Nanobody substitutions against acylphosphatase

The target is acylphosphatase: MSDGAGHDAAVRVHVTVSGMVQGVGYRYFTVTEARKLGLAGWVRNLMNGDVELEAQGARSDVAMLISRLKLGPAWSDVHRVAVDETPLRGDDNGFRVRGY

The starting nanobody, numbered sequentially along its chain: QVQLQESGGGLVQPGGSLRLSCAASGFTVSEYAMSWVRQAPGEGREWVSAISGGHGNKQYADSVKGRFTIARDNVKNTLYLLMDSLKSDDTAVYYCAKLDLVITRGRLEIIDSWGQGTQVTVSS

Co-folded model of the target and the binder:
Amino acid sequence: MSDGAGHDAAVRVHVTVSGMVQGVGYRYFTVTEARKLGLAGWVRNLMNGDVELEAQGARSDVAMLISRLKLGPAWSDVHRVAVDETPLRGDDNGFRVRGY
Amino acid sequence: QVQLQESGGGLVQPGGSLRLSCAASGFTVSEYAMSWVRQAPGEGREWVSAISGGHGNKQYADSVKGRFTIARDNVKNTLYLLMDSLKSDDTAVYYCAKLDLVITRGRLEIIDSWGQGTQVTVSS
């Protein structure tokens, strides 16, 4: 677990994004931004219309990803971004779209 | 206490250049993700650029890529936005932001600290 004390320690987050976020390239946007930041994890669409993801890496890079997710790509309308910290994992391979 | 003060805005002709500064106090700029956002009249805020803590990874909106450069000076504890090839569409108030992940009401949130903004006007 990261200490969060202004040090750029690794963190893992679980994120749920609500709004007009499916069918607008949101998953591709997420993968692209996460890979630019060197983050590990995954993103997927949920049956309820939300987008769900986990992202892991340096705390400041995760913060940058979440800040970008709150704005979203063109044509999206982000209503809510809910973020929870989760335990670190070693089993991701890069950042990918994940199946349901 | 966290304080951010933007400066360096002004009136320029299309094709001109400006350097925006964001002087920070109460925290060390290299330890946090820092960003520039802008807001044109009657518009929502638009993300422009960001630099990560530690490593200094730089990201740019497609609309400014190749024209703008984000940088920081850790000795002066200051963030910069170097703007070249300015266009009328770049007219906006530019804000500097510190990005932090914090626990609020038992959940993790992004908390943005913002400056007061500096006006950039690109007028033909």

All structures and outcomes here come from computation, so the rankings reflect predictions and not measured affinities.

What happens with methionine in place of Leu101, in the nanobody's CDR3?

Result: The mutant ranks worse than the starting design, which remains the incumbent, or best design so far. Methionine keeps leucine's contacts with target Arg59 and Val62 and adds Ala63, but the backbone hydrogen bond to Arg59 disappears. Branched leucine may hold the loop in position better than a flexible chain does.

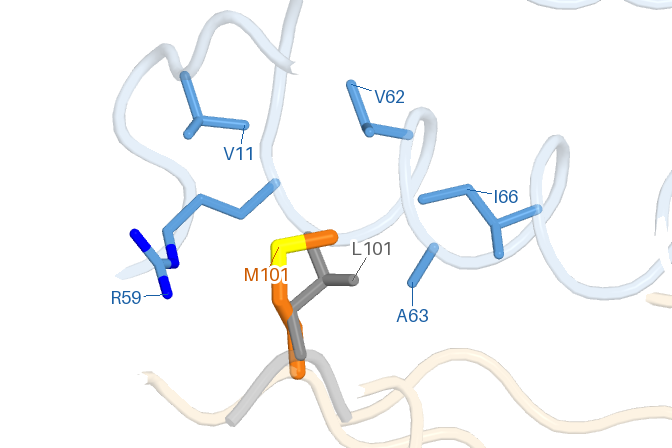
Methionine (orange) in place of Leu101 (gray), with target residues in blue, including Arg59, Val62 and Ala63. Each close-up shows one of several predicted models, with close polar atoms joined by dashes; only those that persist from model to model count as bonds in the text.

How does phenylalanine in place of Tyr32, in CDR1, fare?

Result: It is predicted to be neutral, and tyrosine stays. Tyrosine only grazes target Ser60, whereas phenylalanine lies against target His7. Binder Asp112 also gains a salt bridge to target Lys70, yet these additions bring no clear advantage.

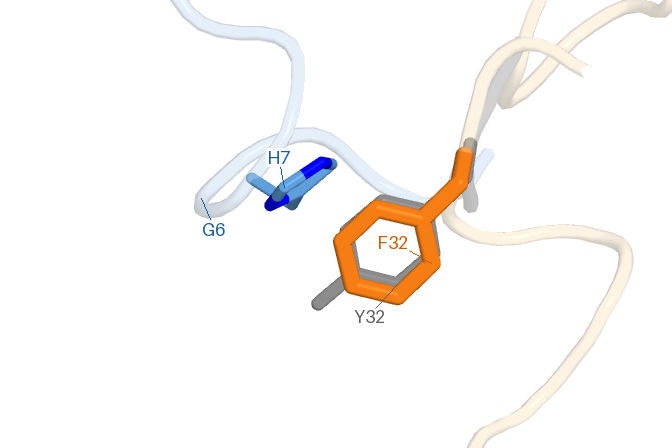
Phenylalanine in place of Tyr32, with target Gly6 and His7.

What is the effect of tyrosine in place of Glu31, also in CDR1?

Result: The ranking hardly moves, so the incumbent stands. Glutamate brushes target Gly6, while the aromatic ring rests on Gly4 and His7 in the same loop, and binder Ser52 meets target Met64. More contact does not necessarily make a better design.

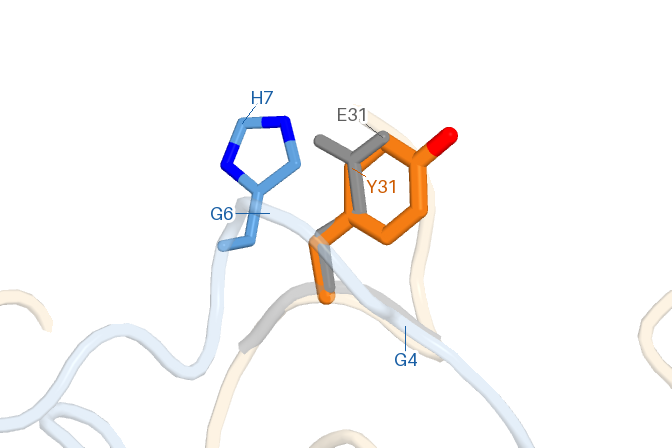
Tyrosine in place of Glu31, with target Gly4, Gly6 and His7.

What follows from tyrosine in place of Gln59, in CDR2?

Result: This substitution is expected to reduce affinity and is dropped. Like glutamine, tyrosine contacts target Lys36 and Met64, and it also reaches Leu37. The contacts do not explain the decline, though a flexible amide may suit these helical residues better than a rigid ring.

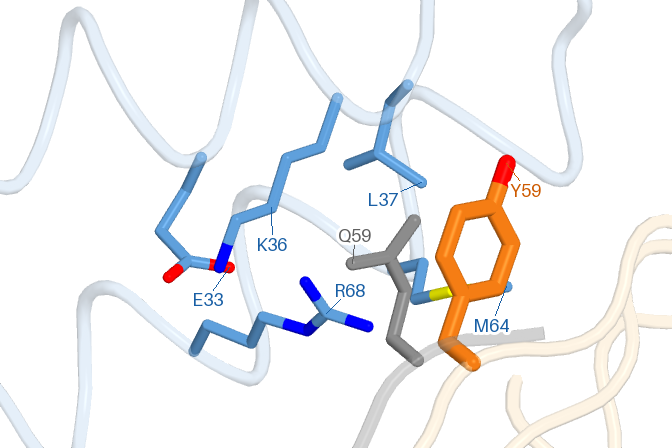
Tyrosine in place of Gln59, with target Lys36, Leu37 and Met64.

Where does leucine in place of Ile110, in CDR3, rank?

Result: It ranks better, and this mutant becomes the incumbent. Isoleucine sits against Ala63 and Ile66 of a target helix; leucine retains both and extends to Ser67 and Lys70. Binder Leu101 also gains contact with target Ile66. The two isomers are equal in size, so branching farther from the backbone probably fits the helix more closely.

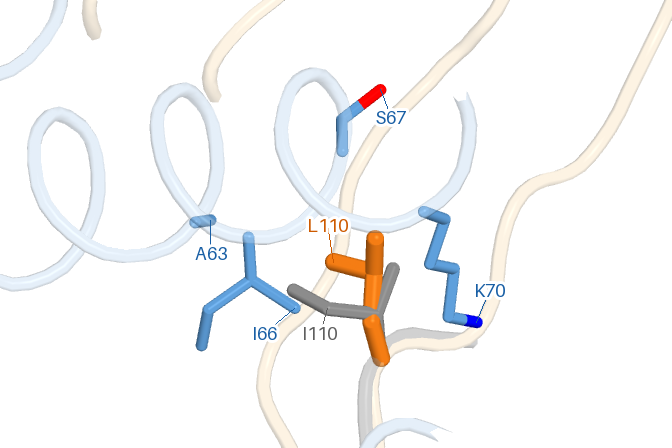
Leucine in place of Ile110, with target Ala63, Ile66, Ser67 and Lys70.

With Leu110 carried forward, what does serine in place of Glu31 do to the nanobody?

Result: Little change in affinity is expected, and glutamate is retained. Either residue merely skims target His7, suggesting that neither length nor charge matters much here in this design.

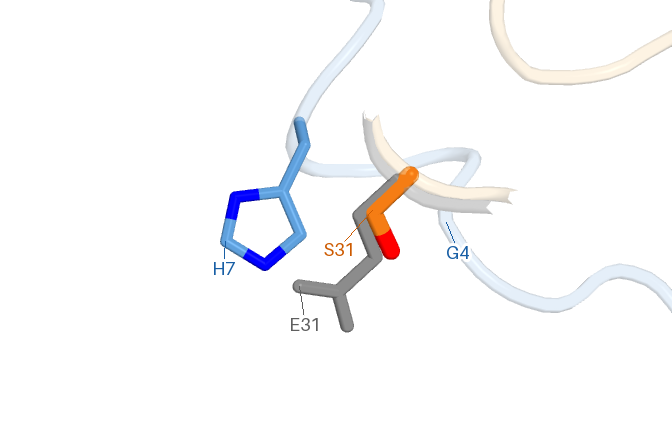
Serine in place of Glu31, with target Gly4 and His7.

How does the design respond to arginine in place of Gly54, in CDR2?

Result: The substitution is predicted to be beneficial and joins Leu110 in the incumbent. Glycine scarcely reaches target Asp8, whereas arginine lies against Ala5 and Asp8 and makes a backbone hydrogen bond to Asp8. No salt bridge appears, despite the opposite charges.

Nearby, binder Ser52 settles against target Asp61 and Met64, and binder Asn57 hydrogen bonds to the backbone of target Leu37. Binder Gln59 lets go of target Leu37 and the Lys36 backbone, and binder Leu99 leaves target Met64. The benefit may come from reseating CDR2 as well as from arginine's reach.

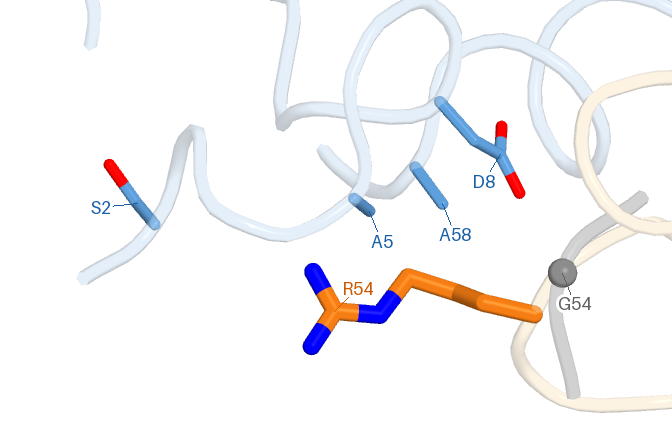
Arginine in place of Gly54, with target Ala5 and Asp8.

What about tryptophan in place of His55, the next CDR2 residue?

Result: This mutant ranks worse and is set aside. Histidine hydrogen bonds to target Asp61, while tryptophan makes only glancing contact with Asp61 and Ala58. The larger ring apparently cannot present its own donor to the acidic residue.

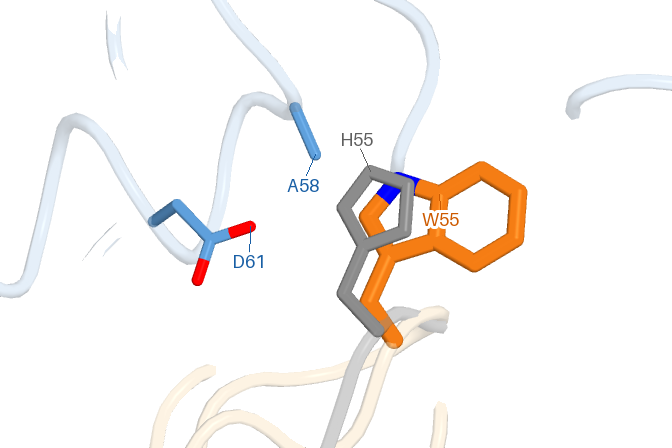
Tryptophan in place of His55, with target Ala58 and Asp61.

In CDR1, how does leucine in place of Tyr32 compare with the incumbent?

Result: Reduced affinity is expected, so tyrosine remains. In the incumbent its ring leans on target His7, but leucine finds no lasting partner. Binder Leu99 gains target Ser67, while binder Glu31, Ser52 and Asn57 lose interactions with target His7, Asp61 and Leu37, respectively. A flat ring seems to suit His7 better than an aliphatic branch.

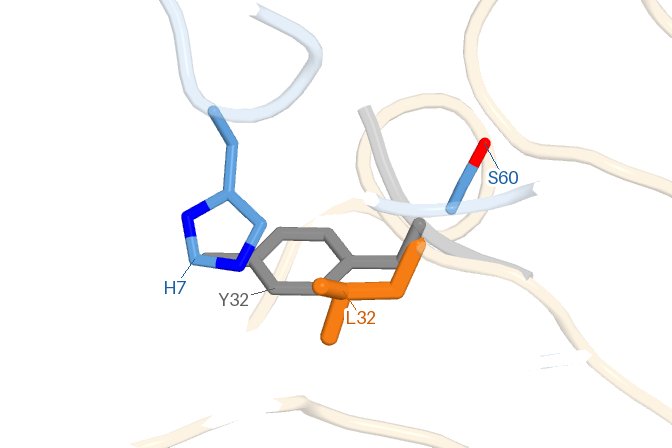
Leucine in place of Tyr32, with target His7 and Ser60.

What does phenylalanine in place of Tyr32 do now that the nanobody carries Arg54 and Leu110?

Result: It again ranks about level and is not adopted. Both rings contact target His7. Taken with the leucine mutant, this suggests that the aromatic ring matters and the hydroxyl is dispensable.

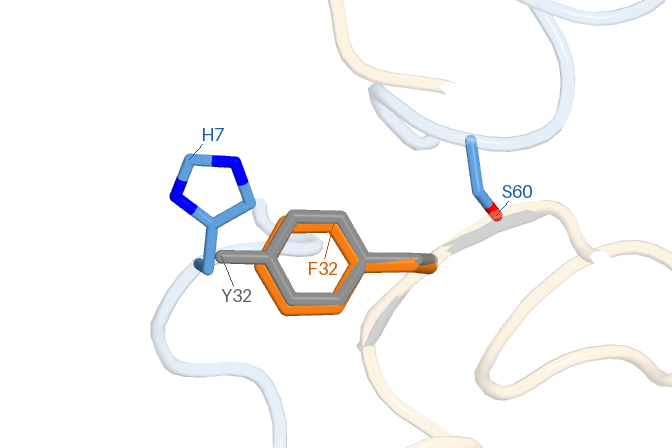
Phenylalanine in place of Tyr32, with target His7 and Ser60.

What comes of isoleucine in place of Asp100, in CDR3?

Result: It is predicted to be strongly deleterious, and aspartate is kept. Aspartate both touches and hydrogen bonds to target His7. Isoleucine, whose side chain cannot form such a bond, holds no consistent target contact. A new contact between binder Trp47 and target Leu71 apparently falls well short of replacing that polar link.

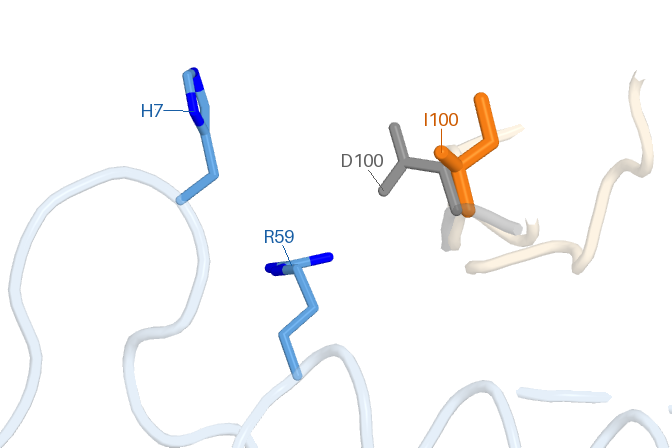
Isoleucine in place of Asp100, with target His7 and Arg59.

How does leucine in place of Ile51, in CDR2, perform?

Result: The prediction is neutral, leaving the incumbent unchanged. Both isomers have only marginal contact with target Met64, so moving the branch probably alters little that the target encounters.

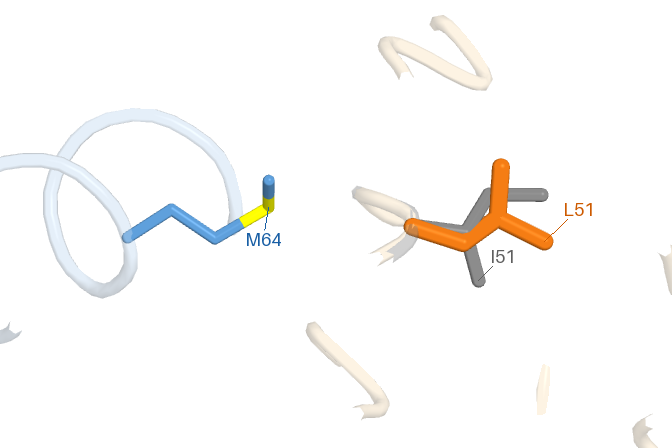
Leucine in place of Ile51, with target Met64.

What happens with histidine in place of Leu110, in CDR3?

Result: The mutant ranks worse, and leucine stays. Histidine preserves the contacts with target Ala63, Ile66, Ser67 and Lys70, and adds hydrogen bonds to Lys70 and the Ala63 backbone. Binder Leu99 gains contacts too, but binder Ser52 loses its packing with target Asp61 and Met64, and binder Asn57 its bond to target Leu37. The cost of stripping water from a polar ring, together with a looser CDR2, may outweigh the new bonds.

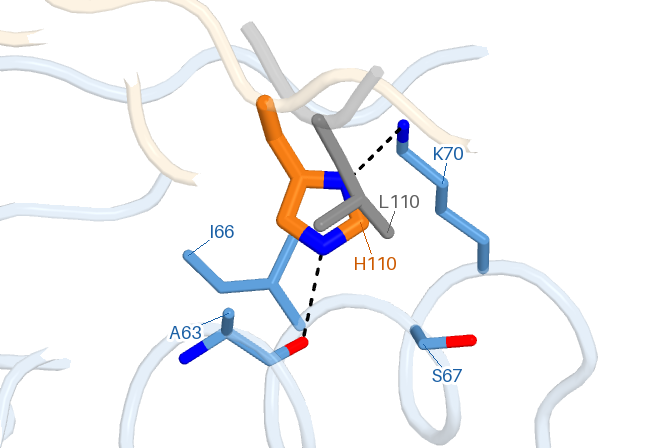
Histidine in place of Leu110, with target Ala63, Ile66, Ser67 and Lys70.

What is predicted for phenylalanine in place of Val29, in CDR1?

Result: It is expected to enhance affinity and is carried forward with Arg54 and Leu110. Neither side chain makes sustained contact with the target. However, binder Glu31 now rests against target Gly6 and hydrogen bonds to the His7 backbone. The effect is presumably indirect, with the larger residue shaping CDR1 from within.

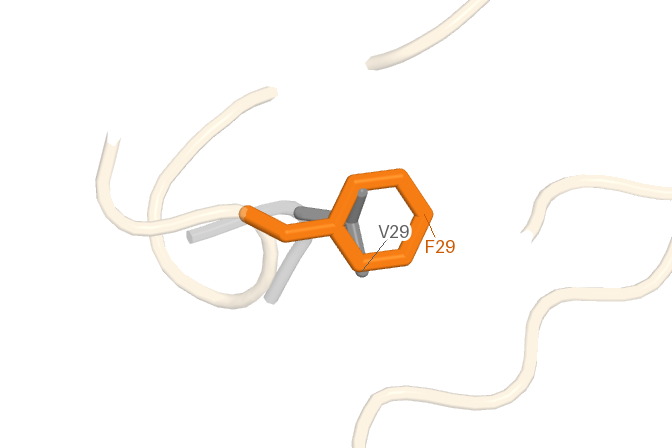
Phenylalanine in place of Val29, with no target residue near enough to show.

Where does glycine in place of Ser52, in CDR2, leave the design?

Result: It ranks worse than the incumbent, which keeps serine. Serine nestles among target Ser60, Asp61 and Met64 and hydrogen bonds to Asp61. Glycine loses that bond and is left at the fringe of these residues. Although binder Arg54 and Leu99 pick up contacts, a small hydroxyl-bearing side chain seems the better match for this partly polar patch.

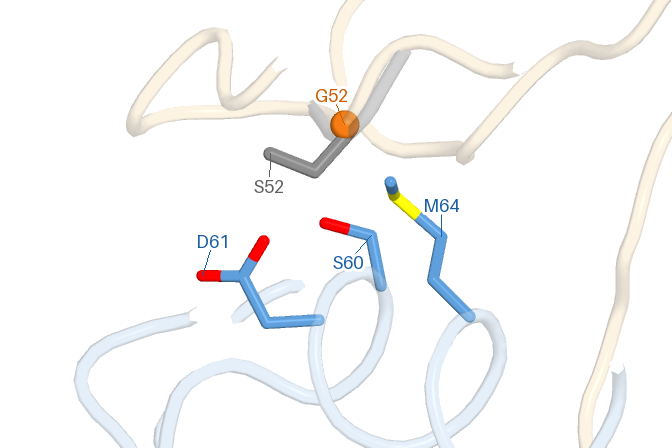
Glycine in place of Ser52, with target Ser60, Asp61 and Met64.

How does phenylalanine in place of Leu110, in CDR3, fare?

Result: A large reduction in affinity is expected, and the mutant is discarded. Phenylalanine meets the same target residues as leucine, so its own contacts do not explain the drop. Elsewhere some contacts form, but binder Glu31 loses its hold on target Gly6 and the His7 backbone, and binder Ser52 slips from target Ser60. The bulkier ring may shift how the whole nanobody sits.

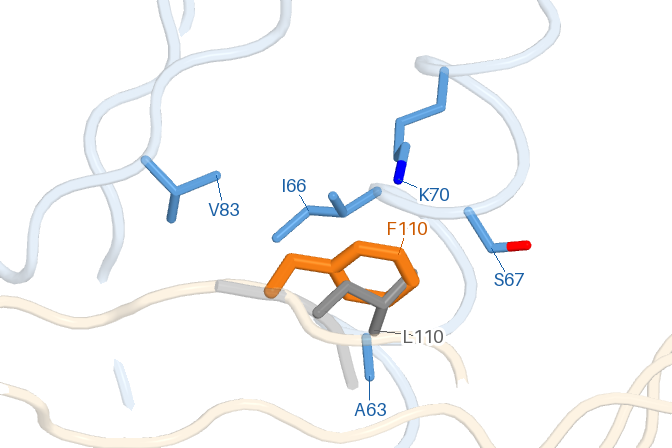
Phenylalanine in place of Leu110, with target Ala63, Ile66, Ser67 and Lys70.

What is the effect of threonine in place of Gly53, in CDR2?

Result: This mutant ranks far worse, so glycine is retained. Glycine hydrogen bonds through its backbone to target Ser60, whereas threonine bonds to Asp8 and Ser60. Despite gains elsewhere, binder Ser52 loses its packing with target Ser60 and Asp61, and binder Glu31 its bond to target His7. The loop may need glycine's small size or backbone freedom to lie close to the helix.

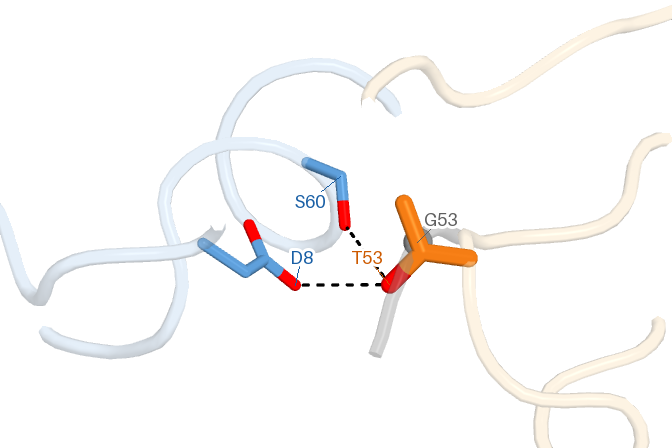
Threonine in place of Gly53, with target Asp8 and Ser60.

What does valine in place of Ile51 do in CDR2?

Result: The ranking is essentially unchanged, and isoleucine stays. Valine likewise only grazes target Met64. Together with the leucine mutant, this suggests tolerance for similar aliphatic residues here.

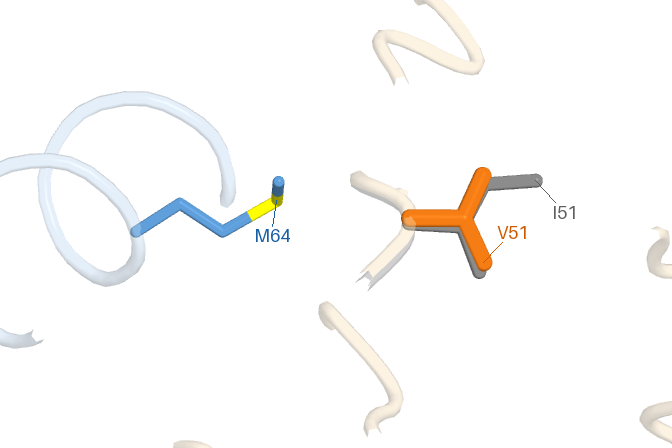
Valine in place of Ile51, with target Met64.

What follows from proline in place of Asn57, in CDR2?

Result: The substitution is predicted to be highly deleterious and is not kept. Asparagine hydrogen bonds to target Asp61 and the Leu37 backbone. Proline still touches Leu37 but makes neither bond, and binder Ser52 and Glu31 also lose contacts. Its lack of a donor and its constrained backbone could both contribute.

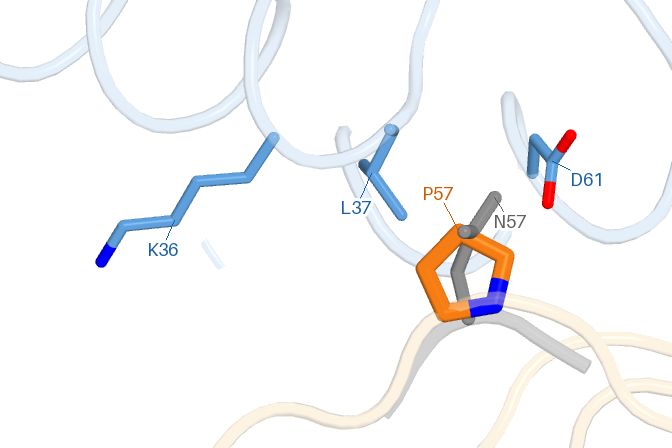
Proline in place of Asn57, with target Lys36, Leu37 and Asp61.

The best design overall has phenylalanine in place of Val29, arginine in place of Gly54 and leucine in place of Ile110. It ranks far better than the start, and its interface is predicted with confidence.

Its sequence is: QVQLQESGGGLVQPGGSLRLSCAASGFTFSEYAMSWVRQAPGEGREWVSAISGRHGNKQYADSVKGRFTIARDNVKNTLYLLMDSLKSDDTAVYYCAKLDLVITRGRLELIDSWGQGTQVTVSS

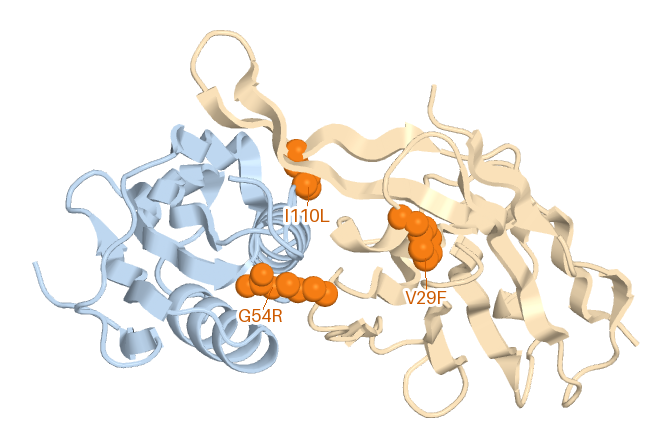
The final complex, with the target pale blue, the nanobody pale orange and side chains that differ from the start as orange spheres.

Along the target helix from Arg59 to Leu71, the predictions favor leucine at binder positions 101 and 110, alongside contacts from binder Ala33, Trp47 and Ala50. On the neighboring target strand, binder Leu108 pairs backbones with Val83 and binder Arg107 forms a salt bridge with Asp84, though neither position is varied.

Around target Ser60 and Asp61, they favor a close, polar CDR2, with glycine at 53 and hydrogen bonding from Ser52, His55 and Asn57, and glutamine over tyrosine at nearby 59. For the target loop from Ala5 to Asp8, they favor binder Arg54, an aromatic ring at 32 and the hydrogen-bonding Asp100, with Phe29 probably helping indirectly. Binder positions 31 and 51 tolerate the alternatives tried.

The predictions argue against rings at binder position 110, methionine at 101, added bulk at 53 or 55, and removing the hydrogen-bond partners of target His7 and Asp61. A new contact is best judged together with what it displaces across the rest of the interface.